Redesigning a minibinder for a Natronococcus multi-ubiquitin domain-containing protein

The surface this binder covers is a patch of strands and neighbouring loops on a multi-ubiquitin domain-containing protein from Natronococcus. It offers nonpolar side chains, exposed backbone groups and a scattering of charges.

The target sequence is: MPQSVIVNGEEILVGENTTITVLRKAAGISDETIAFYQTDNDVVRLLQDDDVITEQVPEGATIEFHPGQIGLRSEDHSNDTRR

The starting binder, 75 residues long, is: SVLFFVEIIKGMIKDLRTQKPRLYREVSAILDQASRRPSAALFQRVVDVLRRDPRPSRSARDAIVLASRLSRQLQ

Co-folded model of the target and the binder:
Amino acid sequence: MPQSVIVNGEEILVGENTTITVLRKAAGISDETIAFYQTDNDVVRLLQDDDVITEQVPEGATIEFHPGQIGLRSEDHSNDTRR
Amino acid sequence: SVLFFVEIIKGMIKDLRTQKPRLYREVSAILDQASRRPSAALFQRVVDVLRRDPRPSRSARDAIVLASRLSRQLQ
Repeated sequence: MPQSVIVNGEEILVGENTTITVLRKAAGISDETIAFYQTDNDVVRLLQDDDVITEQVPEGATIEFHPGQIGLRSEDHSNDTRR
Repeated sequence: SVLFFVEIIKGMIKDLRTQKPRLYREVSAILDQASRRPSAALFQRVVDVLRRDPRPSRSARDAIVLASRLSRQLQ
């Protein structure tokens, strides 16, 4: 069954066997980022590349990707000119 | 930046707050220090303290992984 998740503010449908690796490829996301989401109780959980999204992440959850190294900025600075 | 990673680790240990409140407070205090003055040693202390729990939750294991990575990056 397809499931939706939110990536970069966009709803993406994922299949029953879609891993984080596959999602990265589909969304153009670097494998040097960490993937995580927040549970209903605001607990943060790390997602491994081989995690199957429909098994690990609830429908409609936002999956976040962030550079995994200290000092790296997200690609494409936002409107925040201070950083 | 280090502040992002500190906040992420704080989110990972939130489930300790009710189940292991002394552990939660100890790790939180180290993370507060790390947000002001980050160092490899502070993130290694996070790892060492969290490893005292013989049955860590998945989120606590995630915190150990991330804190270990940050400690190595700051060496």

The binder meets this surface with helices 1 and 4. Every structure and outcome here is a computed prediction, and none has been tested at the bench. Each variant is made from, and compared with, the best design so far, called the reference. Replacements are always in the binder.

If we make D15Q, do we lose predicted affinity?

Result: Yes, predicted affinity falls sharply. D15, in helix 1, only brushes target V43, yet with glutamine the binder cannot be placed reliably on the target. The negative charge may matter, but so faint a contact does not explain the loss.

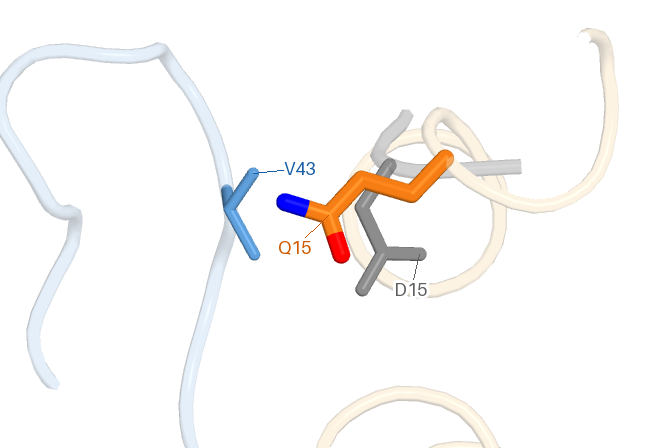
D15Q is shown beside target V43, with the old side chain in gray, the new one in orange and the target in blue. Only one of the repeated predictions is pictured each time, with dashes for its possible hydrogen bonds; the description keeps to bonds found in a majority of the models.

Would ordering F5T with G11N be expected to give us a better binder?

Result: No, the prediction is a far worse binder. In helix 1, F5 lies against target H66, G68, Q69 and I70, while G11 makes a backbone hydrogen bond with the backbone of target V44. The variant has no dependable bound arrangement. Losing the broad ring or crowding the close backbone approach could each be responsible.

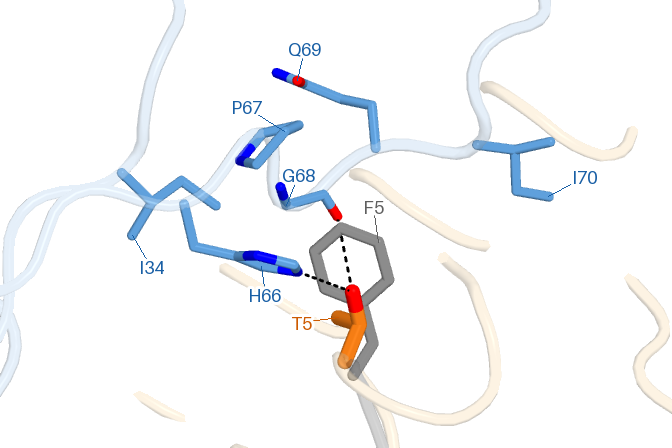
F5T is shown with target I34 and the stretch from H66 to I70.

Should F4L be considered a predicted gain-of-binding variant?

Result: No, it loses binding in the prediction. F4, in helix 1, rests against target F36 and H66, whereas leucine keeps only H66. The larger, flat ring probably spans the two target rings in a way leucine cannot.

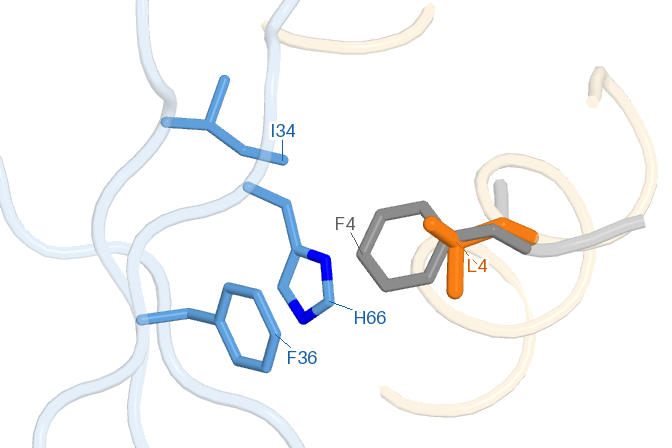
F4L is shown with target I34, F36 and H66.

Is modelled binding gained or reduced with A60D?

Result: Modelled binding is gained, and A60D joins the reference. Neither alanine nor aspartate at this helix 4 position keeps contact with the target. Elsewhere, binder K14 gains a salt bridge, a pairing of opposite charges, with target D42, so the benefit may be indirect.

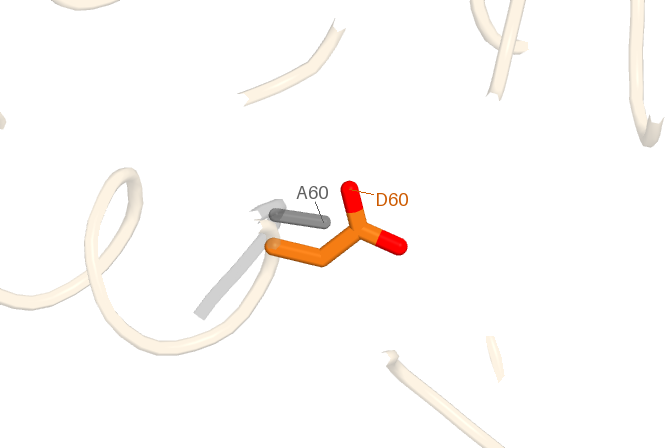
A60D is shown, with no target residue near enough to draw.

If we make F5H and V65E, do we lose predicted affinity?

Result: Yes, predicted affinity drops steeply. In the reference, binder F5 touches target I34, G68, Q69 and I70. Histidine retains only I70 and adds a hydrogen bond to the backbone of target P67. In helix 4, E65 keeps valine's contact with target L46 and hydrogen-bonds to target Q48. Polar groups must shed water to form such bonds, which may leave too little gain to offset lost packing, though neither replacement can be blamed alone.

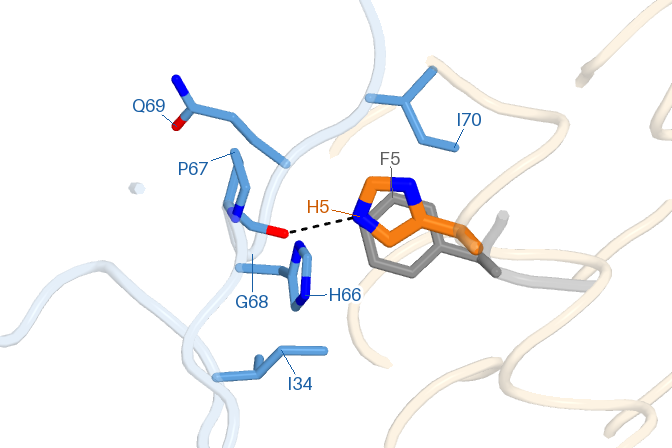
F5H is shown among target I34, H66, P67, G68, Q69 and I70.

Would ordering M12W be expected to give us a better binder than we have now?

Result: No, a much worse one is predicted. M12, in helix 1, nestles against target V44 and L46, and with tryptophan no reliable complex emerges. A slim, flexible side chain probably fits here where a rigid double ring does not.

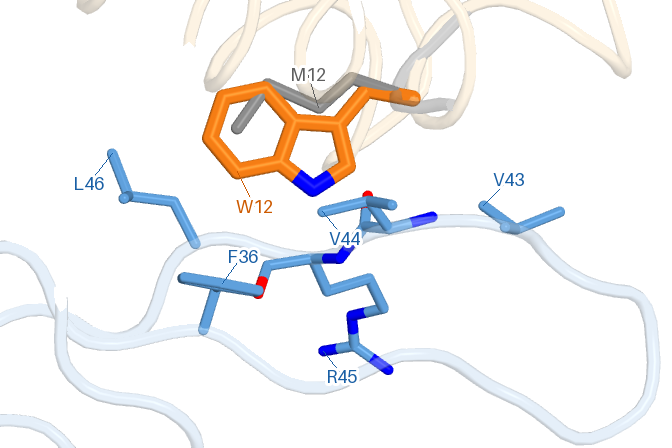
M12W is laid onto the earlier design's pose, beside target F36, V43, V44, R45 and L46.

Should S71A count as a predicted gain-of-binding variant?

Result: Yes, it gains predicted binding and is carried forward. Neither residue at this helix 4 position has a lasting target contact, so the contacts offer no explanation. Alanine favors helices more than serine does and may steady this one.

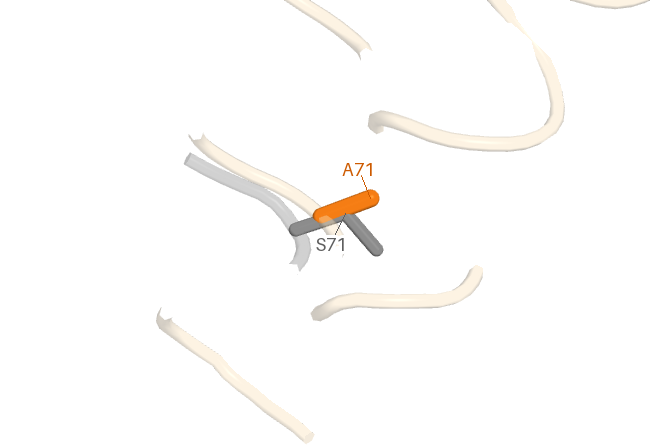
S71A is shown, with no target residue within drawing range.

Is computed binding gained or reduced with F5Y?

Result: Computed binding is greatly reduced. Binder F5 lies along target G68, Q69 and I70. Tyrosine instead meets target I34 and F36 and hydrogen-bonds to the backbone of target P67. Binder R69 also gains contact with target I34, while binder I8 loses target V44. Like histidine earlier, this ring finds P67 while giving up loop contacts, suggesting that a polar group draws it out of its preferred seat.

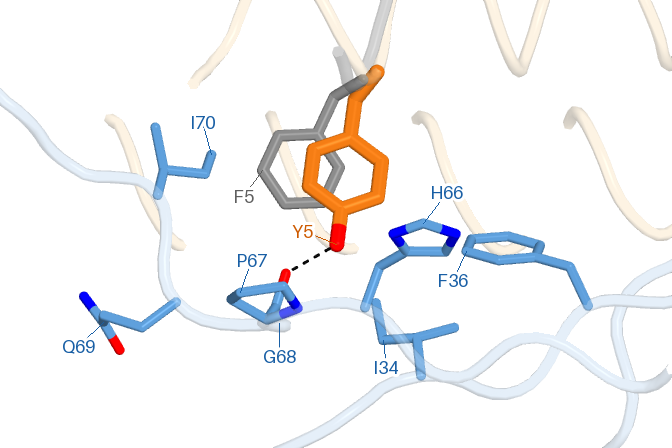
F5Y is shown with target I34, F36 and H66 through I70.

If we make V6I, do we lose predicted affinity?

Result: Yes, predicted affinity falls a long way. Neither side chain at this helix 1 position steadily touches the target, but nearby binder I8 loses contact with target V44. The extra carbon might shift packing within this particular reference, although the size of the loss is unexplained.

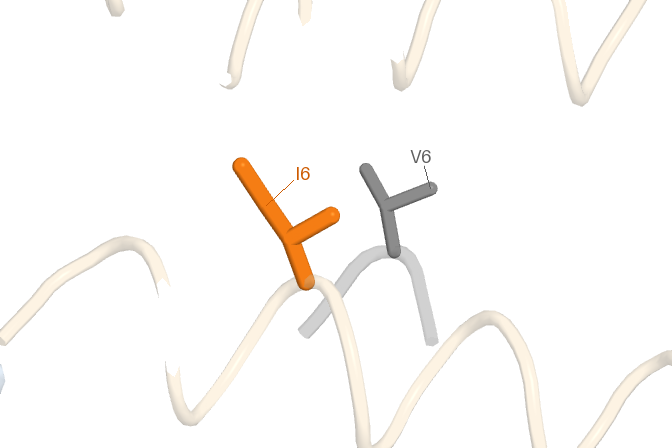
V6I is shown, with no target residue close enough to appear.

Would ordering R69V give us a better binder, as modelled?

Result: No, the modelled binder is far worse. R69, in helix 4, only grazes target E32, I34 and G68, yet valine leaves the binder's placement uncertain. Losing a positive charge near target E32 could contribute, as could valine's modest tendency to form helices.

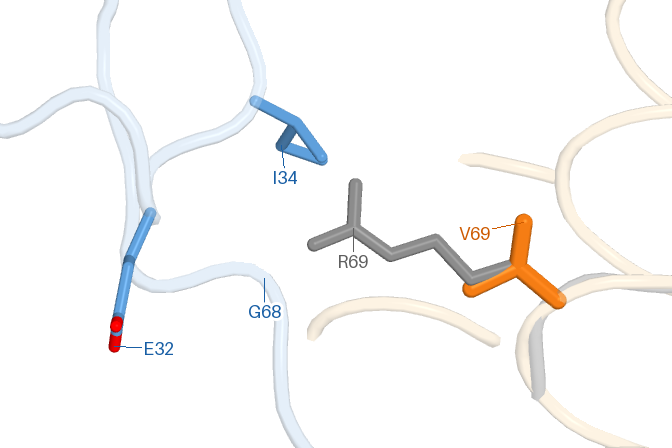
R69V is laid onto the earlier design's pose, near target E32, I34 and G68.

Should L74E be considered a predicted gain-of-binding variant?

Result: No, it loses a great deal of predicted binding. L74, in helix 4, leans on target I70, while glutamate holds no steady contact. Binder R69 gains a hydrogen bond to the backbone of target G71, but binder K14 and D62 lose theirs to the backbones of target N41 and L46, and binder F5 loses target Q69. A charge appears to be a poor partner for the nonpolar isoleucine.

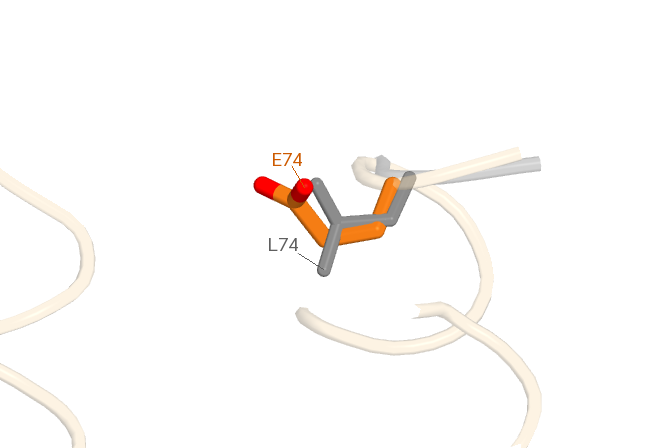
L74E is shown with the old binder laid onto the new pose and no target residue near enough to draw.

Is predicted binding gained or reduced with L70A?

Result: Predicted binding is reduced. Binder L70, in helix 4, presses against target I70, which alanine scarcely reaches. Binder F5 also loses contact with target Q69. The shorter side chain probably leaves this loop less well covered.

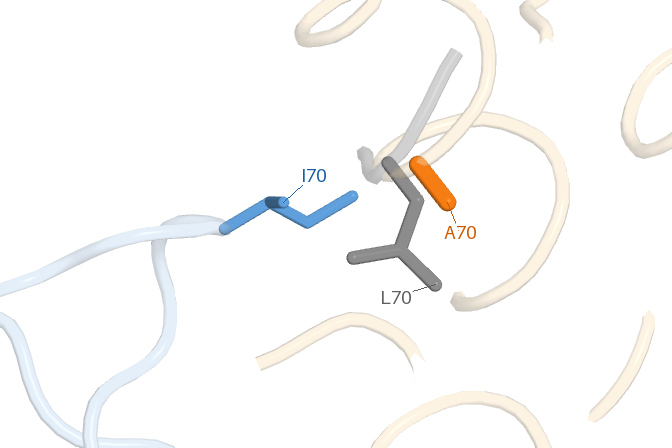
Binder replacement L70A is shown beside target I70.

If we make A63V, do we lose predicted affinity?

Result: No, we gain predicted affinity, and A63V enters the reference. This helix 4 position has no steady target contact before or after, but the interface rearranges. Binder D15 gains a salt bridge with target R45, binder D62 a hydrogen bond to target Q48, and binder Q73 contact with target I70. Meanwhile, binder K14 loses its bonds to target N41 and D42, and binder R58 its hydrogen bond to target Q56. Valine may adjust how the helices sit together.

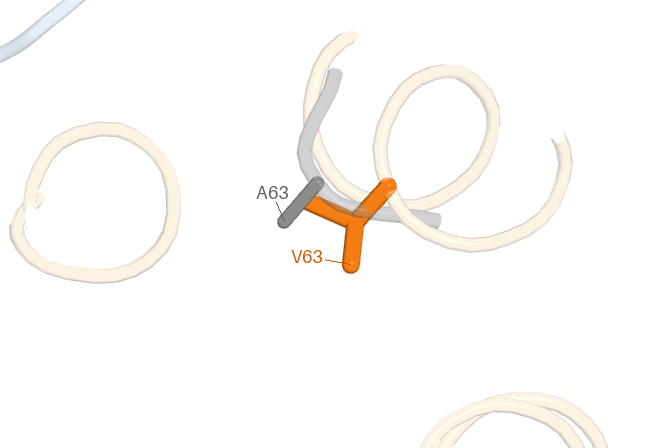
A63V is shown, with no target residue in drawing range.

Would ordering G11Y with R69Y be expected to give us a better binder?

Result: No, a far worse binder is predicted. Binder Y11 keeps glycine's backbone hydrogen bond with target V44 and adds packing there, while binder Y69 settles against target I34 and I70, where arginine only skimmed I34 and G68. Binder K14, R58 and D62 gain contacts too. However, binder V2 loses target I70, binder I8 loses target V44, and R58 loses its salt bridge with target D51. The bulky rings may unsettle the overall fit, though their effects cannot be separated.

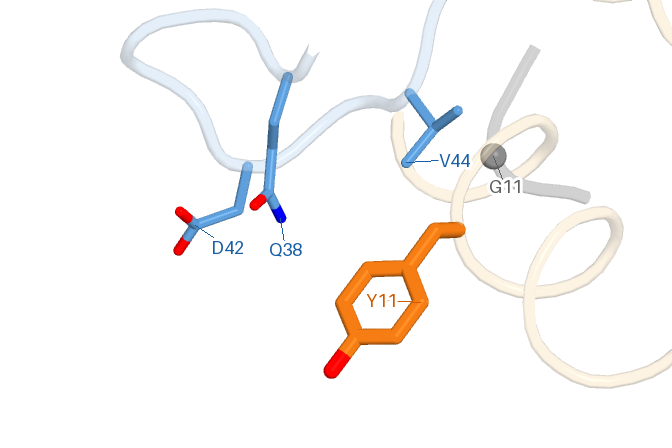
G11Y is shown with target Q38, D42 and V44.

Should V6I, made on the present reference, count as a predicted gain-of-binding variant?

Result: No, predicted binding is about the same, and the reference keeps valine. Again, neither residue has a steady target contact, but this time binder I8 does not lose target V44. The reference has acquired only A63V since the earlier attempt, which suggests that a replacement's cost can depend on the rest of the binder.

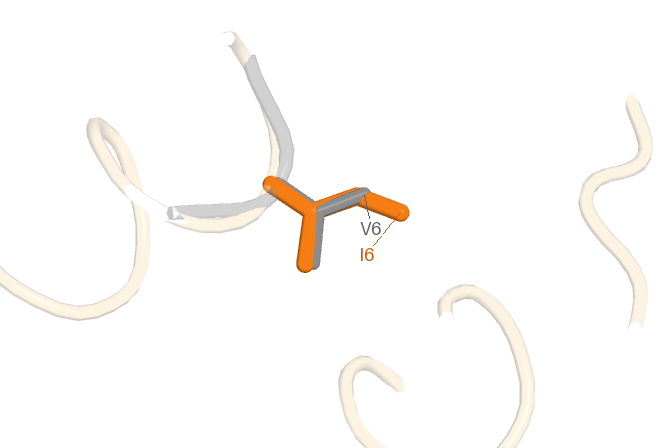
V6I is shown with the old binder laid onto the new pose and no target residue close enough to appear.

Is modelled binding gained or reduced with S1I?

Result: Modelled binding is sharply reduced. S1, at the binder's tip, lightly touches target G71, while isoleucine finds no lasting partner. Binder I8 loses target V44, and binder D62 trades its hydrogen bond with target Q48 for one to the backbone of target L46. Binder R58 bonds to target Q56 but nears the like-charged target R45. Serine can cap the start of a helix, a role isoleucine may fail to fill.

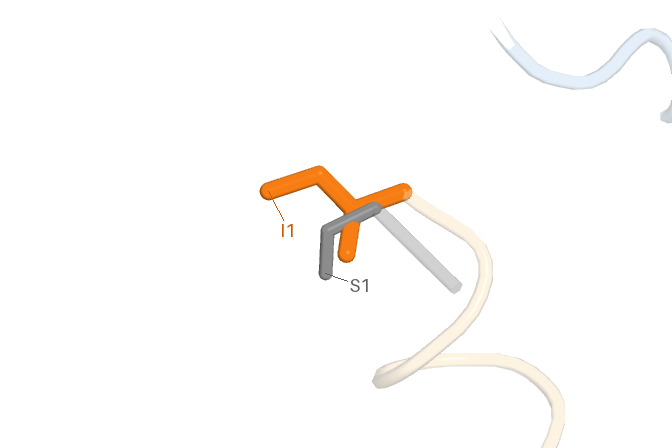
S1I is shown, with no target residue near enough to include.

If we make S35A and R52Q, do we lose predicted affinity?

Result: No, predicted affinity rises, and both replacements are kept. They lie in helices 2 and 3, respectively, without steady target contacts before or after. Binder R58 gains a hydrogen bond to target Q56 and rests against target R45 despite their like charges, while losing its salt bridge with target D51. Binder I8 loses target V44, and binder D62 loses target Q48. Similar shifts accompany S1I, so these contacts do not explain the gain, and neither replacement can take sole credit.

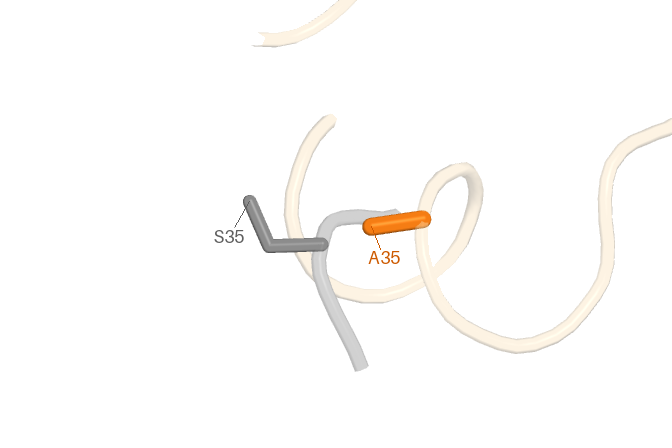
S35A is shown, with no target residue close enough to draw.

Would ordering L70F be expected to give us a better binder than we have now?

Result: No, the prediction is a worse binder. Phenylalanine contacts target I70 just as leucine does. Binder F5, I8 and K14 gain contacts with target H66, V44 and V43, respectively, while binder D15 loses target V43 and binder R58 leaves target R45. The contacts give no clear cause, but with alanine also worse, leucine's size and shape seem better suited.

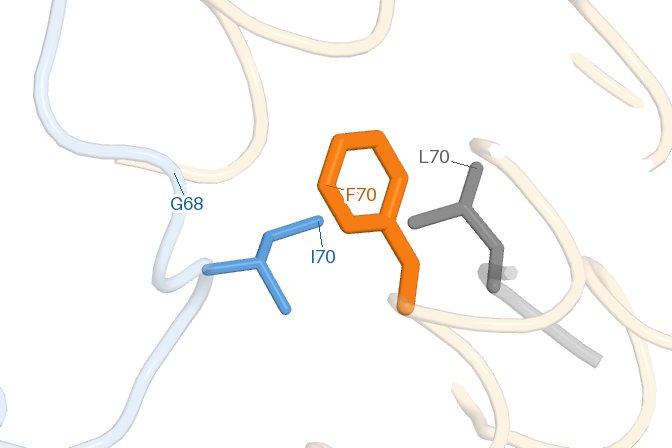
Binder replacement L70F is shown with target G68 and I70.

The best design overall carries S35A, R52Q, A60D, A63V and S71A. It is predicted to be a far better binder than the start, and its interface is modelled with confidence.

Its sequence is: SVLFFVEIIKGMIKDLRTQKPRLYREVSAILDQAARRPSAALFQRVVDVLRQDPRPSRSDRDVIVLASRLARQLQ

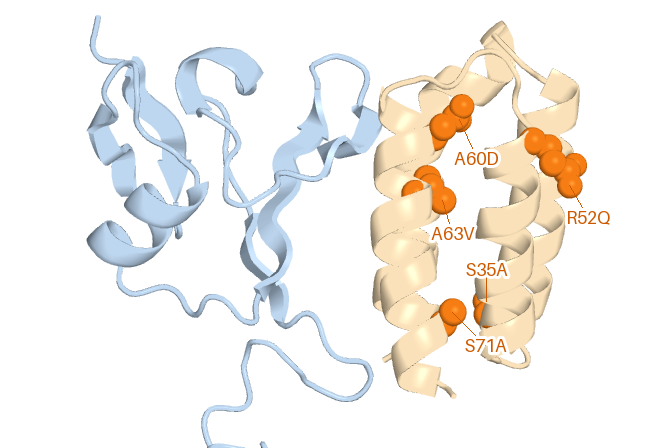
The whole final complex shows the target in pale blue and the binder in pale orange, with side chains that differ from the start as orange spheres.

For this target, the predictions favor a closely fitted nonpolar face with polar contacts alongside. Target I70 is surrounded by binder V2, F5, L70, Q73 and L74, with Q73 also hydrogen-bonding to the loop's backbone. Phenylalanine is preferred at binder position 5, and leucine at 70 and 74. Over the strands, the favored design has an aromatic F4 against target F36 and H66, a nonpolar I8 against target F36, and a flexible M12 across target V44 and L46, with binder G11 pairing backbones with V44. Binder D15 supplies a negative charge for target R45, and binder R58 and D62 hydrogen-bond to the backbone of target L46.

The predictions disfavor polar replacements at binder positions 5 and 74, a bulky ring at 12, and shrinking 4 or 70. They also favor keeping binder S1, D15 and R69, however slight their contacts look when replaced. Extra hydrogen bonds or packing contacts do not guarantee improvement. Every predicted gain here comes from leaving the contact residues in place and changing positions that have no steady contact with the target.